# Reading a Charged Ridge: A Nanobody Against a YhcH/YjgK/YiaL Family Protein

Some binding sites offer a greasy pocket to fill. This one offers a patchwork. On a YhcH/YjgK/YiaL family protein from Clostridia, an exposed strand carries acidic and basic side chains almost next to each other, flanked by loops with a histidine, prolines and a phenylalanine. A binder has to match each charge with its opposite while still finding enough nonpolar surface to cover.

The binder is a nanobody, a single antibody domain that reaches its target through three loops, CDR1, CDR2 and CDR3. Both the structures and the verdicts on whether a mutation strengthens, weakens or maintains binding are computed, not measured. Residues are numbered sequentially along each chain as shown, not by an antibody scheme.

Target sequence (possibly one domain of the full protein): MIYDLLANIGNYRGMNRNLDKAIDYLMTVDINTLPLGKTEIDGDRVFLQVMEARTHELTDESYEVHRDYMDIQIDIDGCEVIETALNGVTPIGEYRPDFQKAAACAGAGGRCVMGPGRFILCMAGEAHGPGGCLEKPEDIKKCVVKVAVADERP

Starting nanobody: QVQLQESGGGLVQAGGSLRLSCTASGRTDSIHTMGWFRQAPGKDREFVAAITRSGVTADNAGSVKGRFTISRDNAKNTVYLQMNSLKPEDTAVYYCAADHMWRGGGDYYYDYWGQGTQVTVSS

Folding the sequences together gives this model.
């Protein structure tokens, strides 16, 4: 899990070929100009979604886990809290590709304040609870980049 | 907590119309997306339509194209599904669902669910 300024994202190249494509895209394209919905960067291997959301109070059951994709989460308008859980993660309900709802114990991780110019990279298997309000529910606009873990080559 | 209550289900002849309503109560100030799913006997739960706080809509064009219209009254915390030209294949339990964001038509994205209302379309 990496929480940093978006301006520093180039420092994280070299971990995965699909992640490098996402990083290079984010370094060259102004995400504030992208339409709502899906934009493909490299088919289903690397794509993003621009979405609207409303922040809410996070609970012990506000976590999600992905298996096939990493997330790069970036706020375009407004601020949110994204909580992280390092351990103590318990699945809620059935896994549906690529989404597992989960619970985590108090003190399982960190609390990342997000806003324009920041990113969080959540690796596959890293539990995160997005959409937290700072004080009260507010409308936000955000970009989630999906990066396939499997960087298949013929 | 958010509670969802559906109404407007029932029995209707093929070619007829129904309007479903769903009212949210509780912590409704954090809701962004409201929508409808349906489940016929022996089938998987299927996305029908959704609408955001800003009025952006999506539907399952393959199954309901042009026949169903979703709308929303934010002041009443209520979503509506106008179902026209009903077919026997539309027979199902219809569930209201809500979430804090719009992520797509997967049922696993939605945090809050109603009890469901039965719609039966006779031939």

In the starting model, CDR1 and CDR2 sit over the target's Glu52 to Glu57 stretch. The binder's Arg27 pairs with the target's Glu57, and its Asp29 and His32 hydrogen-bond along the strand. CDR3 spreads further: Arg103 pairs with the target's Glu64, Asp107 with Arg96 and Asp111 with Lys101, while Tyr108 and Tyr109 lie against Phe99. This is the first current lead.

## D29K, S30N and R53E

What happens when D29K and S30N in CDR1 are combined with R53E in CDR2? Predicted affinity falls sharply, and the current lead stays. Originally, Asp29 makes a backbone hydrogen bond to the target's Arg54 and touches Pro137, Ser30 rests on His56 and Pro137, and Arg53 lies against Arg54 while pairing with Asp139. The variant has no reliably modelled placement, so its new contacts can't be read. Lys29 would bring positive charge towards Arg54, which may contribute, but the three mutations can't be separated.

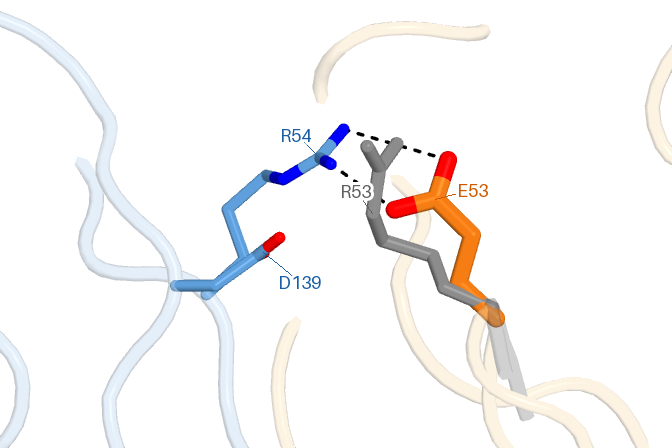
Close-up of R53E, with the old side chain in gray, the new one in orange and the target's Arg54 and Asp139 in blue. Each close-up shows one of several predicted models, with close polar atoms joined by dashes; some don't hold up in repeat predictions, and the text doesn't count them.

## S30Q, H32V and H100D

Can the loops accept S30Q and H32V in CDR1 together with H100D in CDR3? Predicted affinity drops steeply, so the lead is unchanged. His32 had used its side chain to hydrogen-bond to the backbone of the target's Glu52, and covered Glu52 and Ala53. His100 had touched His56 and shared a backbone-to-backbone hydrogen bond with Arg54. Again the model can't settle on a binding arrangement. Valine can't replace the histidine side chain's hydrogen bond, a likely part of the loss, though not an isolated one.

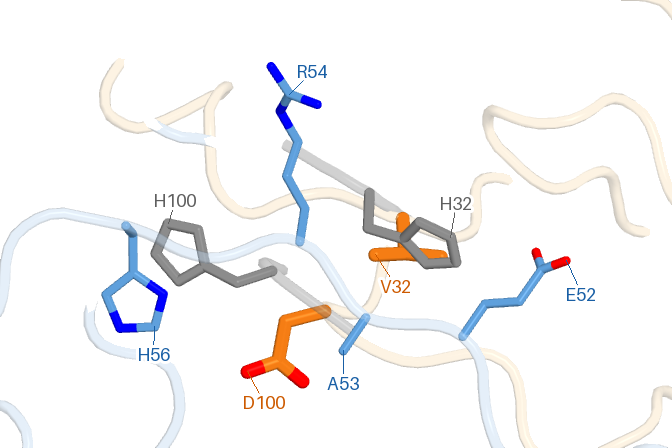
Close-up of H32V and H100D beside the target's Glu52, Ala53, Arg54 and His56.

## R53H, D107S and Y109M

How does the interface respond to R53H in CDR2 with D107S and Y109M in CDR3? The result is another large fall in predicted affinity, and nothing is carried forward. Before the change, Arg53 contacts Arg54 and pairs with Asp139, Asp107 pairs with the target's Arg96, and Tyr109 lies on Phe99. The variant's pose is too uncertain to show what replaces them. Serine has no charge to offer Arg96, which plausibly hurts, but the other two mutations may share the blame.

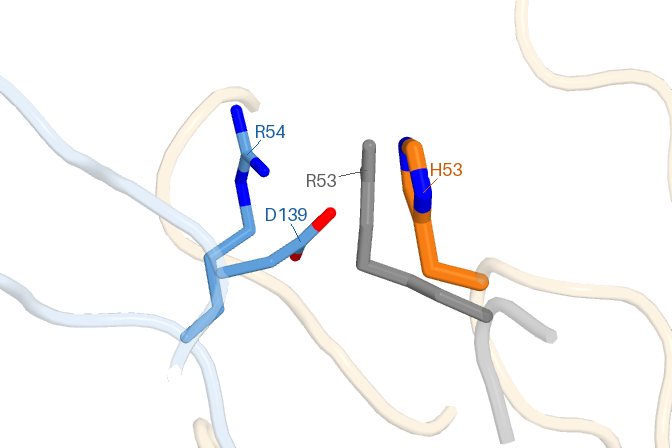
Close-up of R53H near the target's Arg54 and Asp139.

## D29I

What does D29I do on its own, in CDR1? Predicted affinity falls sharply, and the current lead keeps its aspartate. This time the pose is readable: Ile29 retains the backbone hydrogen bond to the target's Arg54 but loses the contact with Pro137. Since the backbone bond survives, the side chain must matter. A likely reason is that isoleucine removes a negative charge from the neighborhood of a positive arginine.

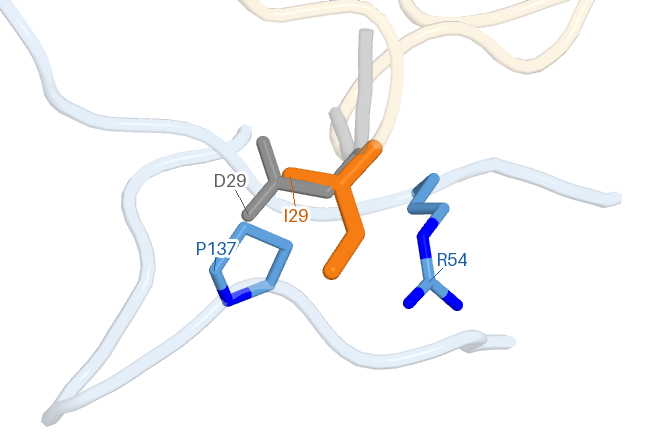
Close-up of D29I with the target's Arg54 and Pro137.

## R53Y

Does R53Y, a single swap in CDR2, change the balance around Arg54? Predicted affinity holds about level, and the variant is not carried forward. Arg53 had paired with the target's Asp139 while sitting close to the like-charged Arg54. Tyr53 gives up the pairing but still covers Arg54, and nearby Ile31 and His32 gain contacts with that same arginine. Losing a salt bridge and relieving a like-charge contact may roughly cancel.

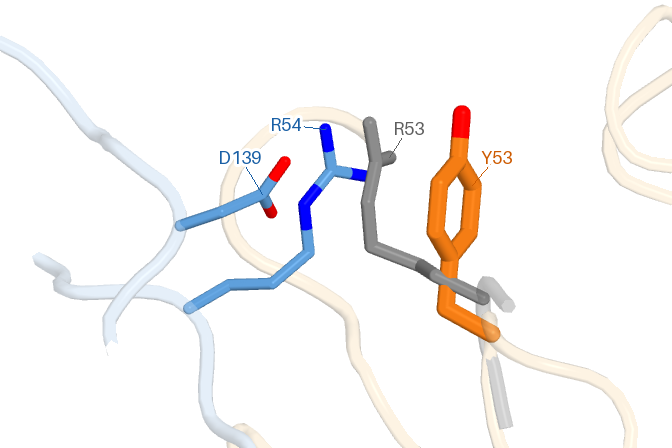
Close-up of R53Y with the target's Arg54 and Asp139.

## S30Y, R53Y and S54G

What if R53Y is joined by S30Y in CDR1 and S54G in CDR2? Predicted affinity falls a long way, leaving the lead in place. Tyr30 keeps Ser30's contacts with His56 and Pro137 and adds a hydrogen bond to the target's Glu57. Elsewhere the interface thins: Tyr53 loses its hold on Arg54, Gly54 can't make Ser54's hydrogen bond to Glu52, and Arg27 no longer pairs with Glu57. R53Y alone was neutral, so the damage probably involves the other mutations or the combination.

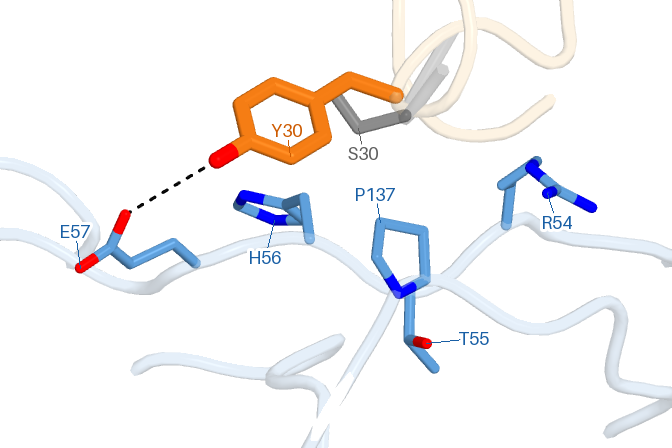
Close-up of S30Y beside the target's Arg54, Thr55, His56, Glu57 and Pro137.

## S30P, R53I and Y108E

Can S30P, R53I and Y108E, one mutation in each CDR, work together? Predicted affinity plunges, and the current lead remains. Ser30 had rested on His56 and Pro137, Arg53 had engaged Arg54 and Asp139, and Tyr108 had covered the target's Arg96 and Phe99. No trustworthy pose emerges for the variant. Trading an aromatic ring for a charged side chain beside Phe99 is a plausible cost, but this trial can't assign it.

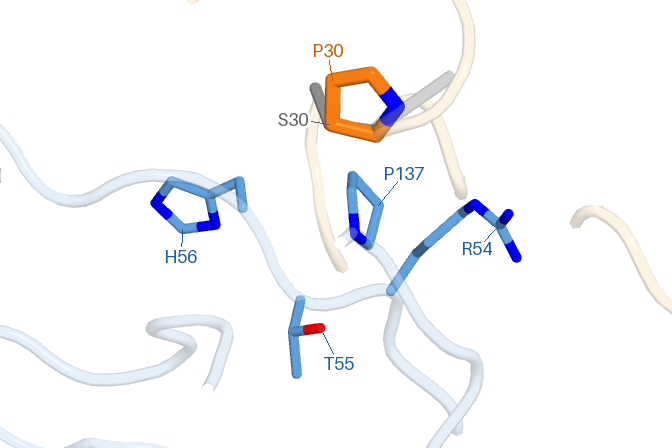
Close-up of S30P near the target's Arg54, Thr55, His56 and Pro137.

## Y109F

Does Tyr109 in CDR3 need its hydroxyl, or will Y109F do? Predicted affinity is essentially unchanged, so the lead keeps its tyrosine. Both side chains lie against the target's Phe99. The aromatic ring is common to both, which suggests that the hydroxyl adds little here.

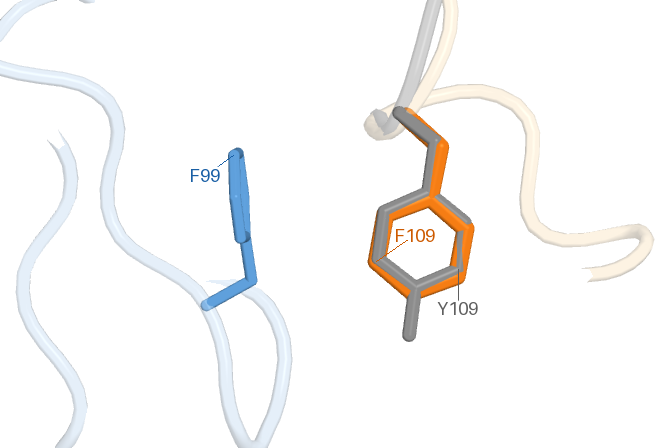
Close-up of Y109F against the target's Phe99.

## M101F

What does M101F, in the middle of CDR3, do over the target's strand? Predicted affinity rises, and this variant becomes the current lead. Met101 had touched only Ala53. Phe101 still covers Ala53 and also reaches His56, Pro130 and Gly131. The larger aromatic side chain probably helps by covering more of this mostly uncharged patch.

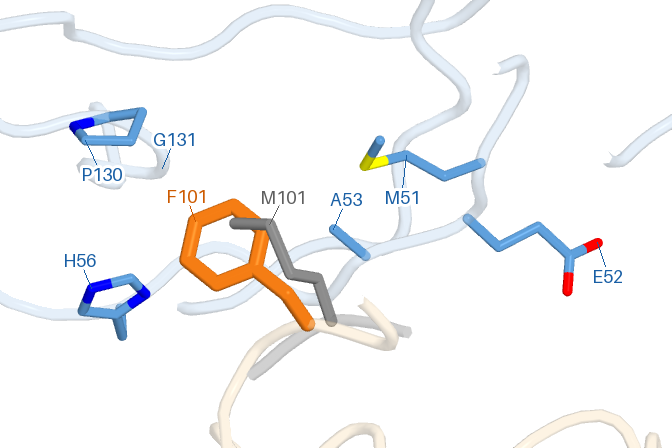
Close-up of M101F with the target's Met51, Glu52, Ala53, His56, Pro130 and Gly131.

## G106D

With Phe101 in place, does G106D in CDR3 matter? Predicted affinity stays about the same, and the mutation is not kept. Neither Gly106 nor Asp106 makes a lasting contact with the target, which fits the flat result.

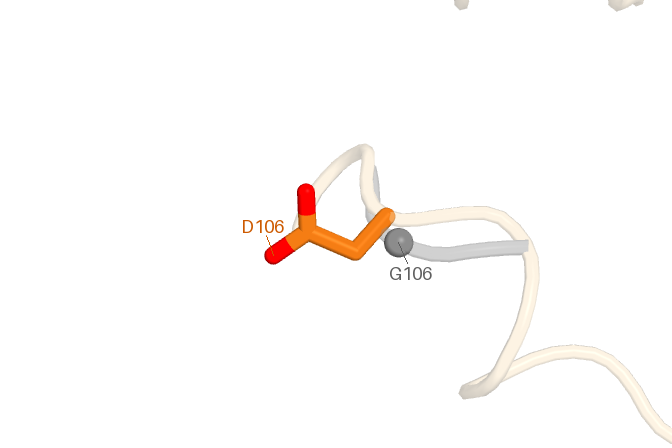
Close-up of G106D, where no target residue is close enough to be drawn.

## D111E

Is a longer acid tolerated near the end of CDR3, as in D111E? Predicted affinity barely moves, and the current lead keeps Asp111. Either acid pairs with the target's Lys101, so the key charge is preserved. Around it, contacts reshuffle: Trp102 gains a backbone-to-backbone hydrogen bond with Glu52 and Arg103 touches Met51, while Arg103 loses its pairing with Glu64, Ser54 its hydrogen bond to Glu52, and Phe101 its contact with Gly131.

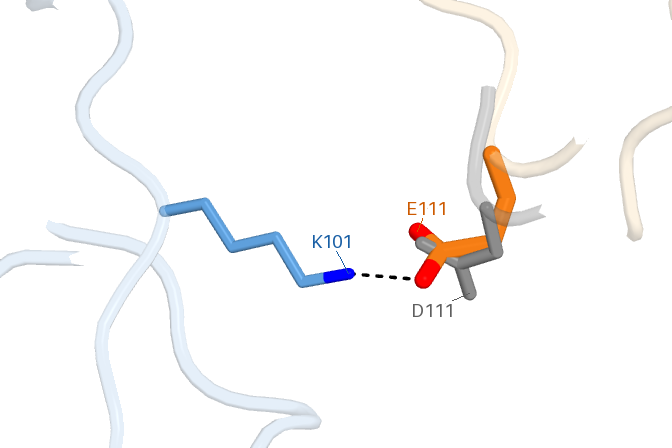
Close-up of D111E with the target's Lys101.

## R27K, V56I and Y109L

How do R27K in CDR1, V56I in CDR2 and Y109L in CDR3 fare together? Predicted affinity rises, and all three mutations enter the new current lead. Lys27 maintains the salt bridge with the target's Glu57, and Leu109 still covers Phe99. Ile56 lightly grazes Leu36 and Glu52, where Val56 had no lasting contact. That extra nonpolar surface may help, but no variant isolates any of the three.

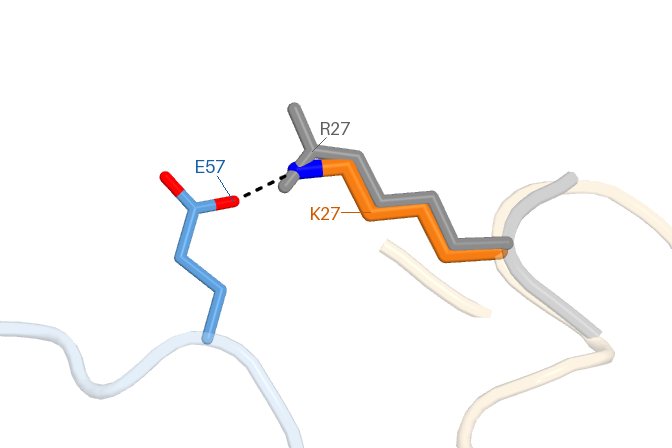
Close-up of R27K with the target's Glu57.

## D29N, S54G and Y108N

What becomes of the new lead with D29N, S54G and Y108N, again one mutation per CDR? Predicted affinity falls, clearly though not drastically, and the lead stands. In this lead Asp29 also forms a salt bridge with Arg54. Asn29 keeps the backbone hydrogen bond and adds another to Arg54, but loses the salt bridge and the contact with Pro137. Gly54 drops Ser54's hydrogen bond to Glu52. Asn108 still touches Arg96 but not Phe99, which Arg103 now contacts instead. Losing Asp29's negative charge is one likely factor among several.

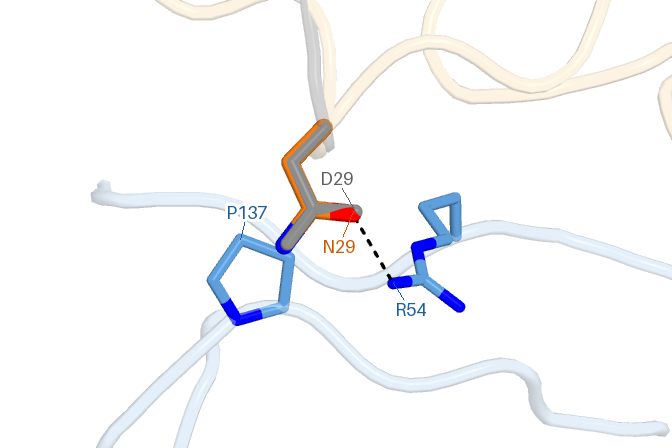
Close-up of D29N with the target's Arg54 and Pro137.

## T52S, G105R and G106D

Can T52S in CDR2, with G105R and G106D in CDR3, alter binding from the edge of the interface? Predicted affinity rises, and all three mutations are carried forward. The contacts don't explain why. Ser52 grazes the target's Glu52 just as Thr52 did, and neither Arg105 nor Asp106 holds a lasting contact. The model even loses the Arg53 to Asp139 salt bridge and Ser54's hydrogen bond to Glu52. G106D alone was neutral in an earlier lead, but the credit here remains unassigned.

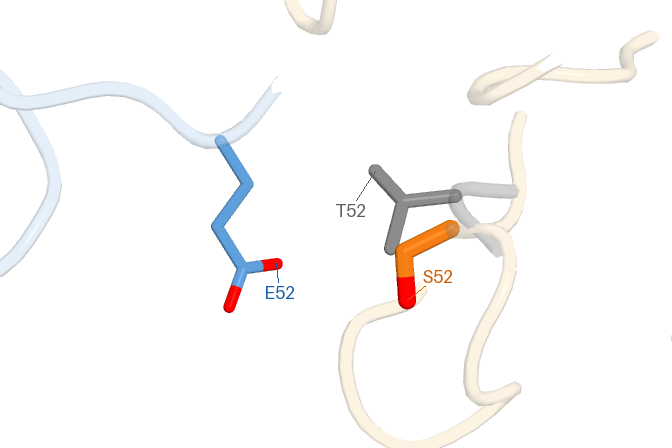
Close-up of T52S with the target's Glu52.

## S30H, D107W and Y108E

What do S30H in CDR1 and D107W and Y108E in CDR3 do to this lead? Predicted affinity falls plainly, and the lead is retained. His30 actually gains ground, touching His56, Glu57 and Pro137 and hydrogen-bonding to the backbone of Glu57. In CDR3, Trp107 loses the salt bridge with Arg96. Glu108 forms a replacement, but gives up Phe99, and Arg103 loses its pairing with Glu64. The CDR3 losses probably outweigh the CDR1 gains.

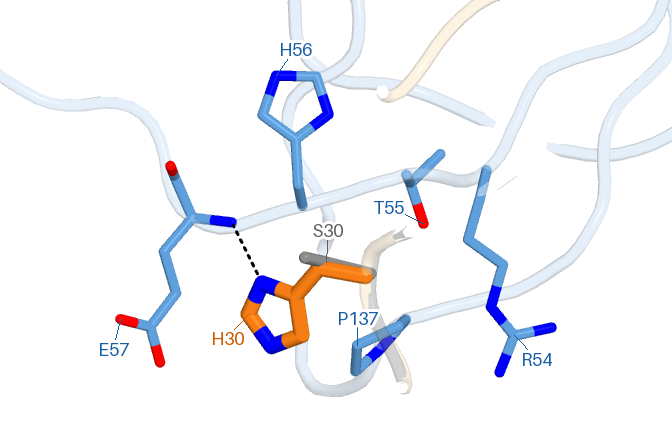
Close-up of S30H with the target's Arg54, Thr55, His56, Glu57 and Pro137.

## The design that comes out ahead

The best design is the lead formed by T52S, G105R and G106D on top of the earlier gains. It differs from the start by R27K, T52S, V56I, M101F, G105R, G106D and Y109L, and its predicted affinity is far higher than the starting nanobody's.

Final nanobody: QVQLQESGGGLVQAGGSLRLSCTASGKTDSIHTMGWFRQAPGKDREFVAAISRSGITADNAGSVKGRFTISRDNAKNTVYLQMNSLKPEDTAVYYCAADHFWRGRDDYLYDYWGQGTQVTVSS

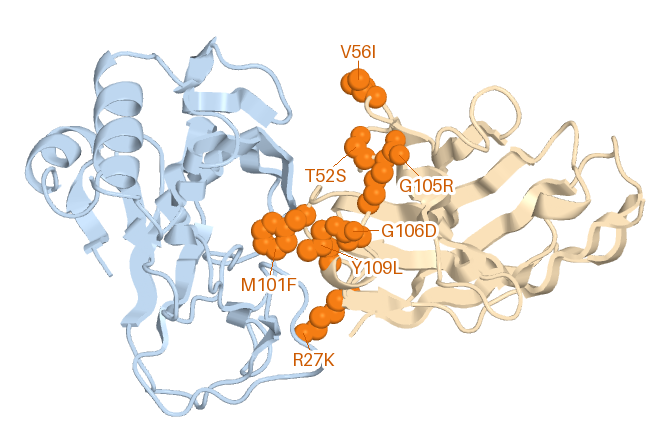
The whole final complex, with the target in pale blue, the binder in pale orange and the side chains that differ from the start as orange spheres.

## What this target wants from a binder

The predictions favor a binder that answers the target's charges one by one. Position 29 wants an acid facing Arg54: isoleucine alone is strongly unfavorable, and lysine and asparagine both appear in losing combinations. Position 27 wants a positive charge for Glu57, and lysine serves. Position 111 wants an acid for Lys101, with aspartate and glutamate about equal. Aspartate at 107 looks valuable opposite Arg96, though both replacements were tested alongside other mutations.

Between those charges, the target wants nonpolar cover. Phenylalanine at 101 has the clearest support, spreading over Ala53, His56, Pro130 and Gly131. Near Phe99, position 109 accepts tyrosine or phenylalanine equally, and leucine sits within a winning combination. Position 108 seems to prefer tyrosine, since asparagine and glutamate appear only in losing sets.

Other positions call for more caution. His32 and His100 are worth keeping, but their replacements were tested only together. At 53, tyrosine can stand in for arginine, so the salt bridge with Asp139 seems expendable. Ser54's hydrogen bond to Glu52 also disappears in the final model, despite the predicted gain. At 30, extra contacts never came with a better prediction, though always in mixed company.

The main things to avoid are removing the acid at 29 and stripping several contacts at once. A longer contact list is no guarantee either, and the gain that came with T52S, G105R and G106D is a reminder that contacts alone don't explain every prediction.